Client: The target is a C-type lysozyme inhibitor domain-containing protein.

Target sequence: MNSKWLTVGALASFVVGCAQSQHKTEYLTYHCEAEKSFEVAYFPEKESAILRVSGQPYPLIQVPSGSGARYILDDKTTAENAITLYTKGNEARLELEQSVYKNCKTD

Starting nanobody: EVQLVESGGGLVQPGGSLRLSCVGSGRTLRINPIGWYRQAPGQEPEFLARIIGARIADYADSVKGRFTISRDLAKSTVYLQMDYLKPEDTAVYYCNAFDEGRFDEAWGQGTQVTVSS

Predicted complex (target, then binder):
């Protein structure tokens, strides 16, 4: 993964020792079959992500995976919906209730 | 690799019941979403039901109220209980899961269900 962690501590001129933790939060857009799409913001240091689909944000946590990465709904809420996001390289698959977003790719 | 095997199909009279089983390798059937589909000759596969986690289930409108999906975590088995069967339910029934290692879907070989007098 080639990352550009360039949110330099614009807010934190005094935060010299933690500059690398001051990244801009960026959403990656995934384009899927049938013109479906969703966005994900990843927070690697917290092993978490925020999924945004159809205007709705869903907090995700990373769980162990045999290949690539796997994220599930953070159940701190009382959400009834099951959500699983699988990622590998620039590819993804999102399972959201009855919907399956297939062959999803981001730049 | 994920391997799935369906069983429990057969010949049944209209109004009857069958319970299909999907047995899988590894932990796939314990934690991953598992779906059931059916396909009649010359038609596209039709989604029927999906179980997510232990208890969250979604159903296609065509089978809601007649079919029930469930999961037995101890046996790594997912079931499709089919009640009030009709001739139009005649098809090959498949279970399906996502194979993370291949990053692709895995399907069983299918089990035939025939509803006929």
């Amino acid at each position: 993964m080639n990352s550009k962690w360039l949110t330099v501590g614009a807010l934190a001129s005094f935060v010299v020792g933690c500059a690398q933790s001051q990244h801009k939060t960026e959403y990656l857009t995934y384009h899927c079959e049938a013109e479906k799409s969703f966005e994900v913001a990843y927070f690697p240091e917290k092993e978490s992500a925020i999924l945004r689909v159809s205007g709705q944000p869903y907090p995700l946590i990373q769980v162990p995976s045999g290949s690539g990465a796997r994220y599930i709904l953070d159940d701190k809420t009382t959400a009834e919906n099951a959500i699983t996001l699988y990622t590998k390289g620039n590819e993804a698959r999102l399972e959201l209730e009855q919907s399956v977003y297939k062959n999803c790719k981001t730049d | 690799e994920v391997q799935l095997v369906e069983s429990g199909g057969g010949l049944v009279q209209p109004g009857g019941s069958l319970r299909l089983s999907c047995v899988g390798s590894g932990r796939t059937l314990r934690i991953n979403p598992i779906g059931w589909y059916r396909q009649a000759p010359g038609q596209e596969p039709e989604f029927l039901a999906r179980i997510i986690g232990a208890r969250i289930a979604d159903y296609a409108d065509s089978v809601k109220g007649r079919f029930t999906i469930s999961r037995d975590l101890a046996k790594s088995t997912v079931y499709l209980q089919m009640d009030y069967l009709k001739p139009e339910d005649t098809a090959v029934y498949y279970c399906n899961a996502f194979d993370e290692g291949r990053f692709d879907e895995a399907w069983g070989q299918g089990t035939q269900v025939t509803v006929s007098s």

Consultant: All the structures and binding effects discussed here are computed predictions, not laboratory measurements.

Client: The first trial is N to V at position 32, in the binder's CDR1 loop. The asparagine hydrogen-bonds to target R70. What happens?

Consultant: Predicted affinity decreases, so the starting sequence remains the working design. The variant has no reliable placement on the target. Valine's side chain cannot hydrogen-bond, and its branched shape may also fit poorly here.

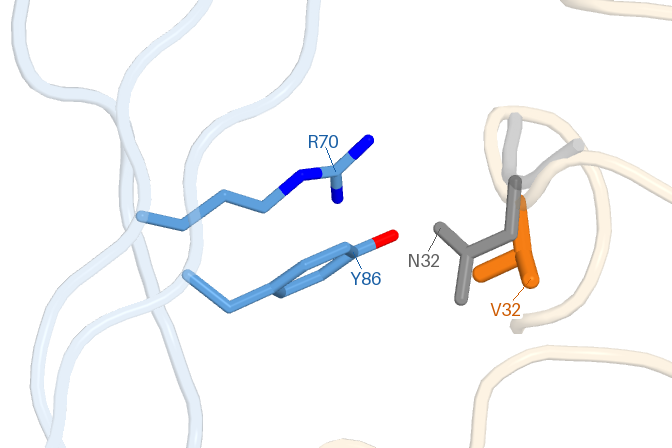
N to V at position 32, overlaid on the earlier pose, with the old side chain gray, the new one orange, and target R70 and Y86 blue. Here and below, any dashes link polar atoms that lie close in one sampled model; a bond that most other predictions lack is treated as absent in the text.

Client: What about F to L at position 103, in CDR3? The ring rests against target Y86, T87, K88, E91 and A92.

Consultant: That is a poorer predicted binder, and its position is uncertain. Leucine is still hydrophobic, but probably cannot cover these strands as a flat ring does.

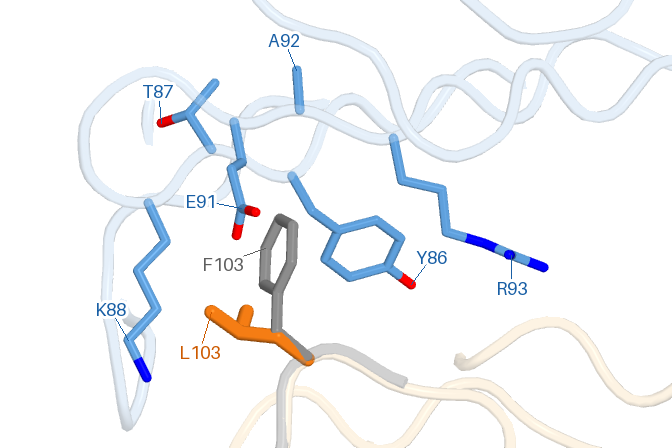
F to L at position 103, overlaid on the earlier pose near target Y86, K88 and E91.

Client: And F to S at position 103, putting a small polar residue on that patch?

Consultant: The modelled interface deteriorates, leaving no dependable contacts to inspect. Serine likely leaves most of the ring's space empty.

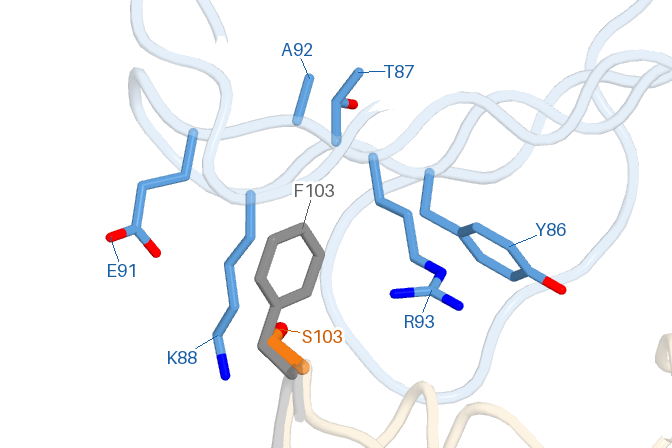
F to S at position 103, overlaid on the earlier pose beside target Y86, T87 and A92.

Client: The ring's neighbours include the target's acidic E91. How does F to R at position 103 fare?

Consultant: It is expected to reduce affinity, and no clear binding arrangement emerges. Arginine could in principle pair with E91, but it gives up the ring and brings positive charge near target K88.

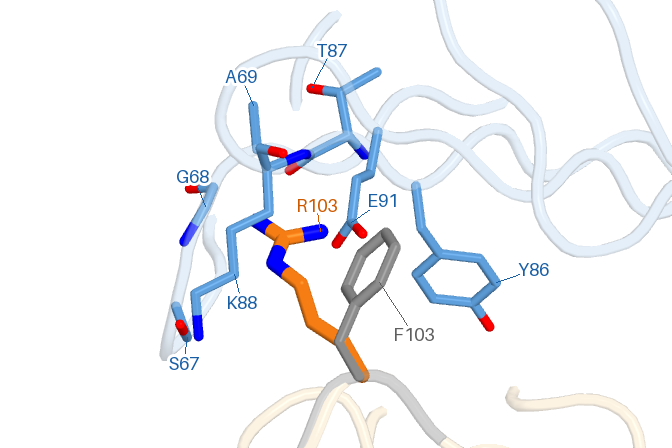
F to R at position 103, overlaid on the earlier pose near target S67, Y86, K88 and E91.

Client: Also in CDR3, F98 lies against target Y86 and R93. What does F to L at position 98 do?

Consultant: The variant is expected to be a weaker binder, and it cannot be placed with confidence. An aromatic face can interact well with both tyrosine and arginine, which leucine probably cannot match.

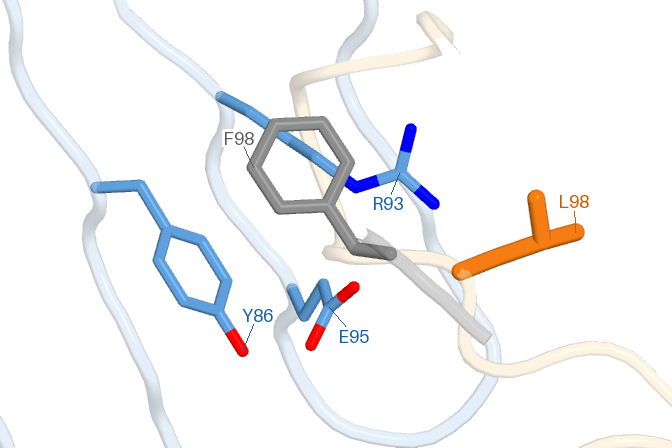
F to L at position 98, overlaid on the earlier pose with target Y86, R93 and E95.

Client: How about F to E at position 98, placing an acid where the ring meets target R93?

Consultant: Predicted affinity decreases. The geometry is too uncertain to show a salt bridge. Glutamate may lose the packing against target Y86 and be repelled by nearby E95.

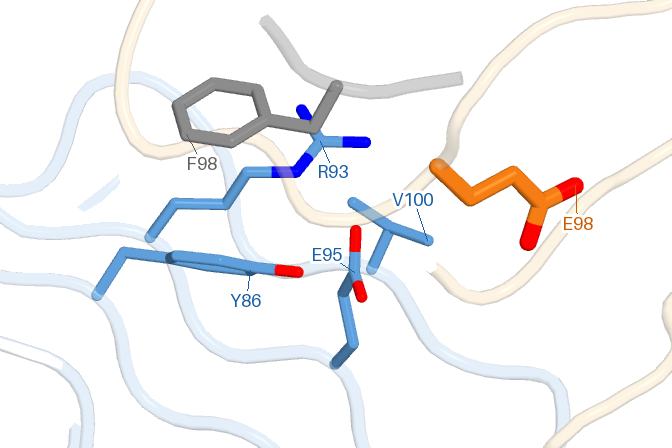
F to E at position 98, overlaid on the earlier pose among target Y86, R93, E95 and V100.

Client: And F to V at position 98, against the same tyrosine and arginine?

Consultant: This too is a poorer predicted binder, with no settled placement. Valine is probably too short to span the two. The working design is still the starting sequence.

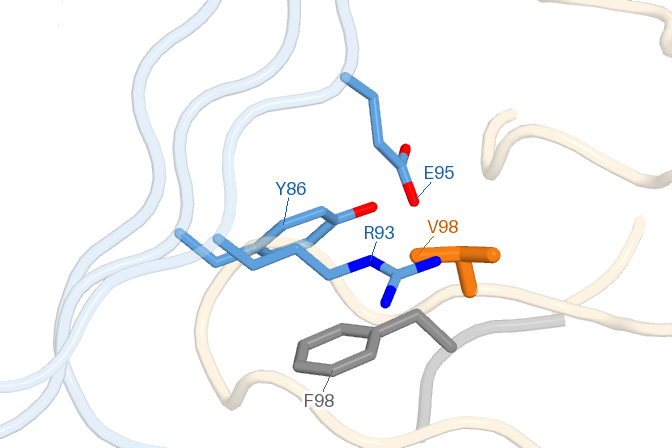
F to V at position 98, overlaid on the earlier pose near target Y86 and R93.

Client: In CDR2, D58 contacts target Q98. What follows from D to R at position 58?

Consultant: Predicted affinity increases, and the mutation enters the working design. R58 lies against target E97, while binder I56 gains contact with target E80. These target loops are acidic, so a long positive side chain plausibly suits them better than a short negative one.

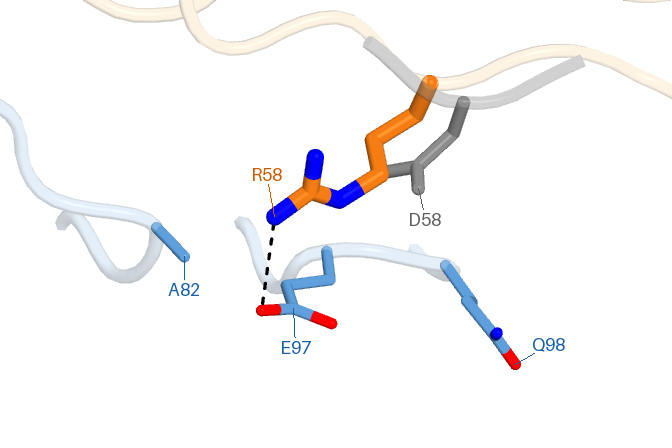
D to R at position 58, with target A82, E97 and Q98.

Client: With R58 in place, the next trial repeats F to L at position 103, where the ring covers target Y86, T87, K88, E91 and A92.

Consultant: The modelled interface deteriorates sharply, and no trustworthy arrangement remains. The gain in CDR2 apparently cannot make up for losing this ring.

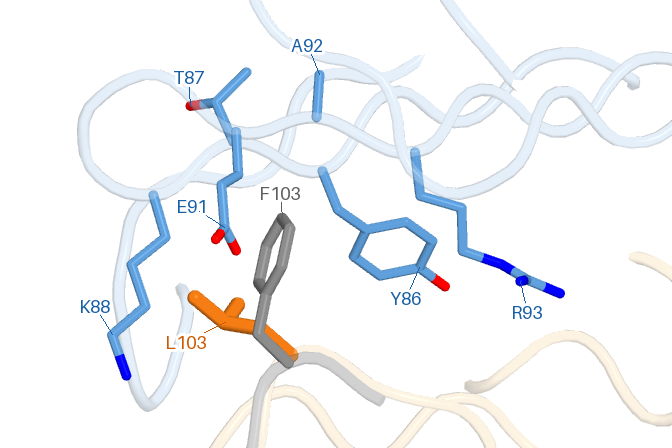
F to L at position 103 in the R58 design, overlaid on the earlier pose near target Y86 and K88.

Client: What about A to K at position 54, in CDR2? The alanine only grazes target E80.

Consultant: Predicted affinity is essentially unchanged, so the mutation is not kept. K54 finds no consistent partner. Binder I31, R55 and I56 gain contacts with target R70, E80 and A82 respectively, without net benefit. Positive charge probably helps only where it can engage the target.

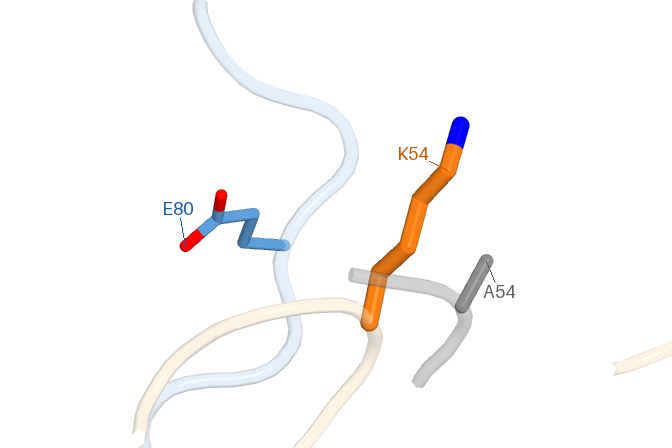
A to K at position 54, with target E80.

Client: How does V do in place of the ring touching target Y86 and R93 now? The mutation is F to V at position 98, on the R58 design.

Consultant: It is expected to be a much weaker binder. Its placement is again unresolved, consistent with valine supplying too little surface.

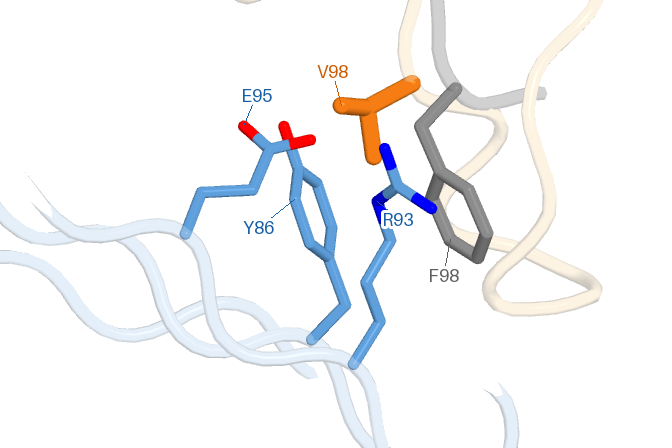
F to V at position 98 in the R58 design, overlaid on the earlier pose near target Y86 and R93.

Client: And F to M at position 98, offering those two residues a long, flexible side chain?

Consultant: Predicted affinity decreases steeply, with no credible binding geometry. Length and hydrophobicity seem insufficient, which points to the flat aromatic ring as the useful feature.

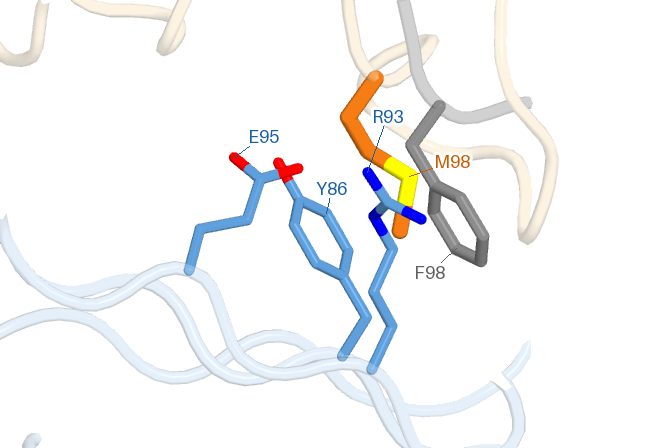
F to M at position 98, with target Y86, R93 and E95.

Client: E100 in CDR3 forms a salt bridge with target R70, hydrogen-bonds to S65 and touches Y86. What about E to L at position 100?

Consultant: That is expected to reduce affinity greatly. The new contacts are uncertain, but leucine's side chain can make neither polar interaction, which likely explains the loss.

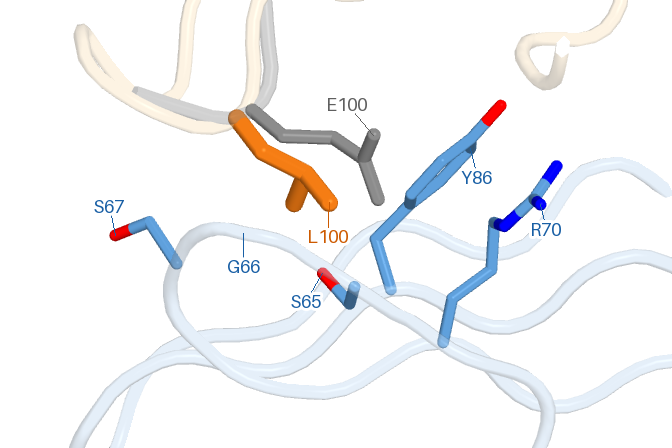
E to L at position 100, with target S65, R70 and Y86.

Client: Next is I to D at position 31, in CDR1. In the working design, the isoleucine just brushes target R70.

Consultant: The modelled interface improves greatly, and D31 joins R58 in the working design. The aspartate itself still makes only marginal contact with R70. Elsewhere, binder P33 meets target T84, binder I56 moves from target E80 to A82, and R58 hydrogen-bonds to the E80 backbone. Binder E100 loses its hydrogen bond to target S65.

These contacts do not clearly explain so large a gain. Attraction to R70 may contribute, since opposite charges interact without touching.

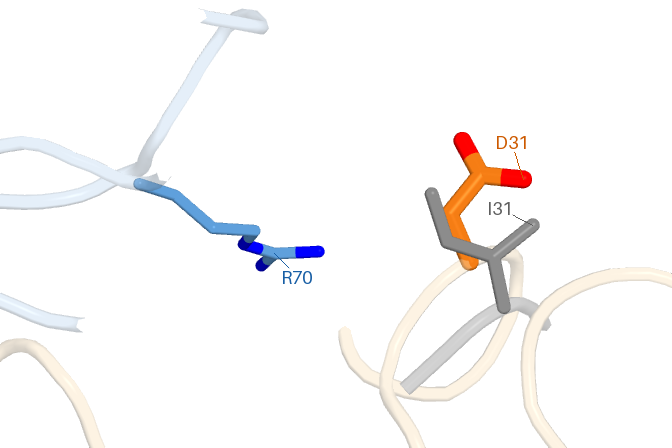
I to D at position 31, with target R70.

Client: In CDR2, I52 sits against target A82. What does I to Y at position 52 do?

Consultant: It is expected to enhance affinity, and it is carried forward. Y52 keeps the A82 contact, reaches target I83, E95 and E97, and hydrogen-bonds to the backbone of L96 and E97. Binder D31 now forms a salt bridge with target R70 and binder P33 touches target E95, though binder I56 leaves A82. Tyrosine probably suits this spot because its ring covers more surface while its hydroxyl reaches exposed backbone.

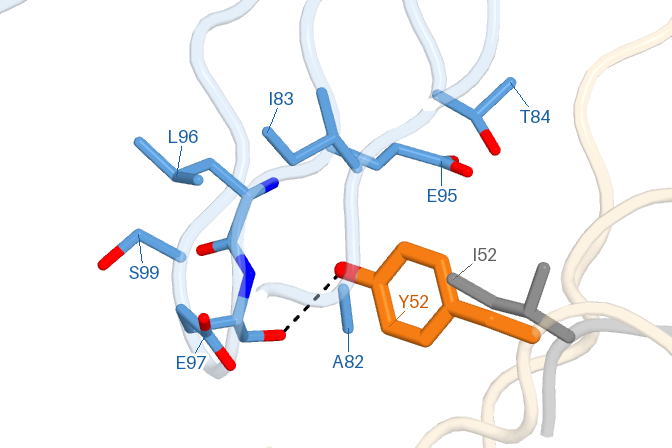
I to Y at position 52, with target A82, I83, E95, L96 and E97.

Client: Binder N32 now makes only glancing contact with target R70 and Y86. What about N to S at position 32?

Consultant: Predicted affinity holds about steady, and N32 stays. Serine skims the same two residues. Given the earlier valine result, this position may prefer a small polar side chain, although the two trials start from different designs.

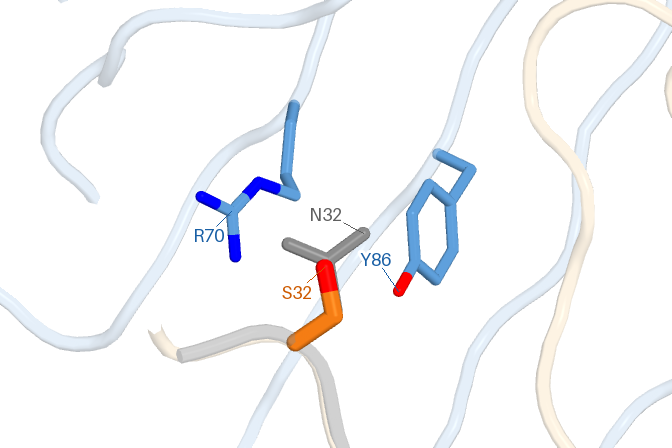
N to S at position 32, with target R70 and Y86.

Client: Then R to K at position 58? The arginine now touches target A82, E97 and Q98, with a salt bridge to E97 and a hydrogen bond to the E80 backbone.

Consultant: The lysine variant is a poorer predicted binder, so R58 stays. K58 touches target E80, A82, E97 and Q98 and hydrogen-bonds to the backbone of A79 and E80, but the salt bridge is gone. Binder R50 and Y59 gain hydrogen bonds to target Q98, while binder E100 loses contact with target S65. Charge alone seems insufficient: arginine's broad tip may be what engages the backbone and E97 together.

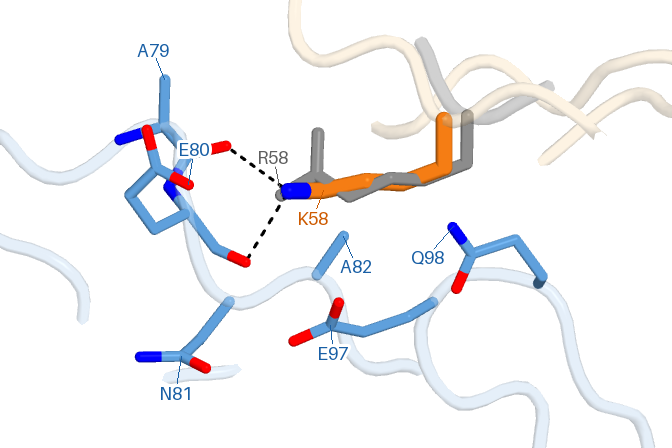
R to K at position 58, with target A79, E80, A82, E97 and Q98.

Client: What about E to Y at position 100? The glutamate currently pairs with target R70, touches S65 and Y86, and hydrogen-bonds to the G66 backbone.

Consultant: Predicted affinity decreases sharply, and the binder has no convincing placement. Tyrosine can hydrogen-bond, but it is bulky and neutral. Together with the leucine result, this suggests that negative charge beside R70 matters.

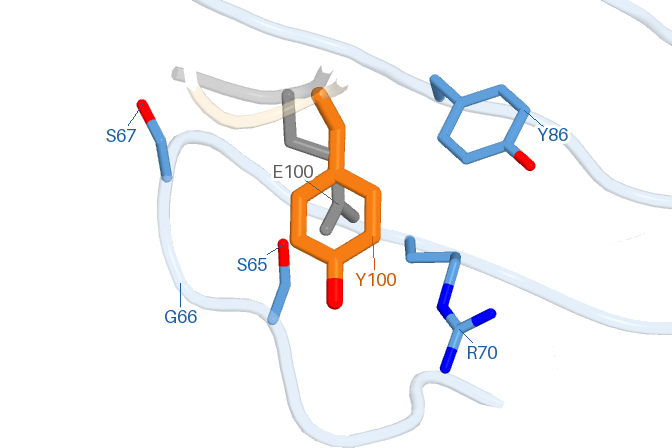
E to Y at position 100, with target S65, G66, R70 and Y86.

Client: And F to Y at position 103, adding a hydroxyl to the ring that lies on target Y86, T87, K88, E91 and A92?

Consultant: The variant is expected to be a far weaker binder and is not kept. The nanobody shifts, Y103 meets target I50 instead, and binder G101 loses its backbone hydrogen bond to target K88. The original site may have no room or polar partner for the hydroxyl.

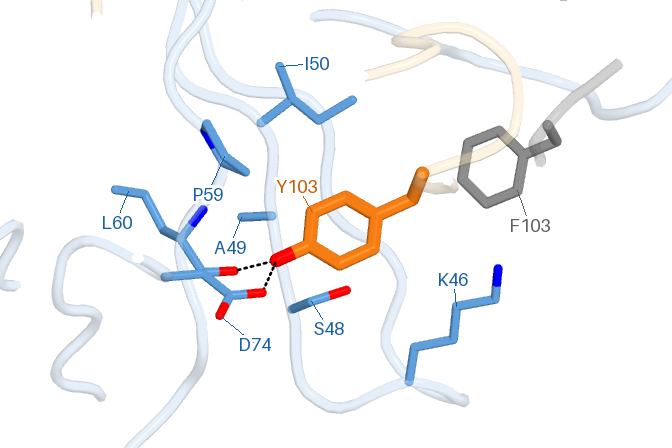
F to Y at position 103, with the old binder overlaid on the new pose near target S48, I50 and P59.

Client: Which design comes out best overall?

Consultant: The one combining D to R at position 58, I to D at position 31 and I to Y at position 52. It is a far better predicted binder than the start, with a confidently modelled interface.

Its sequence is: EVQLVESGGGLVQPGGSLRLSCVGSGRTLRDNPIGWYRQAPGQEPEFLARIYGARIARYADSVKGRFTISRDLAKSTVYLQMDYLKPEDTAVYYCNAFDEGRFDEAWGQGTQVTVSS

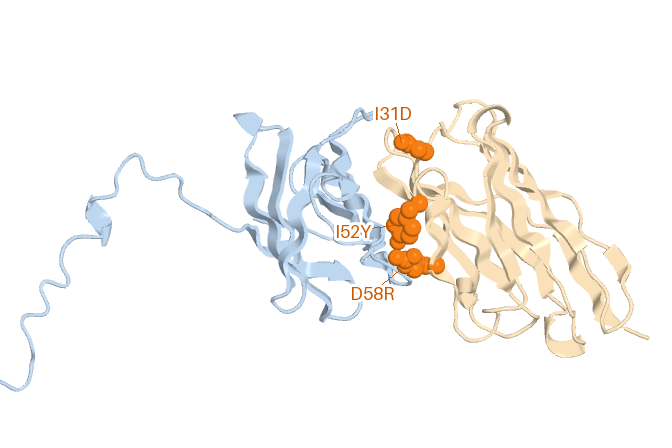
The whole final complex, with the target pale blue, the binder pale orange and the side chains that differ from the start as orange spheres.

Client: So what does this target want from a binder?

Consultant: The predictions favor phenylalanine at binder positions 98 and 103, lying on the target strands around Y86 and R93. They also favor acidic residues facing target R70, supplied by binder D31 and E100. Binder E105 forms salt bridges with target R93 and K102, though no trial tests its importance.

The acidic loops around target E80 and E97 call for different chemistry. There the predictions favor arginine at binder position 58 and tyrosine at 52, each combining packing with hydrogen bonds to the target's backbone.

They argue against aliphatic or charged replacements for either phenylalanine, and against serine or even tyrosine at 103. Large neutral residues at 100, lysine or aspartate at 58, and valine at 32 are also disfavored. Serine at 32 and lysine at 54 appear tolerated, but bring no predicted gain.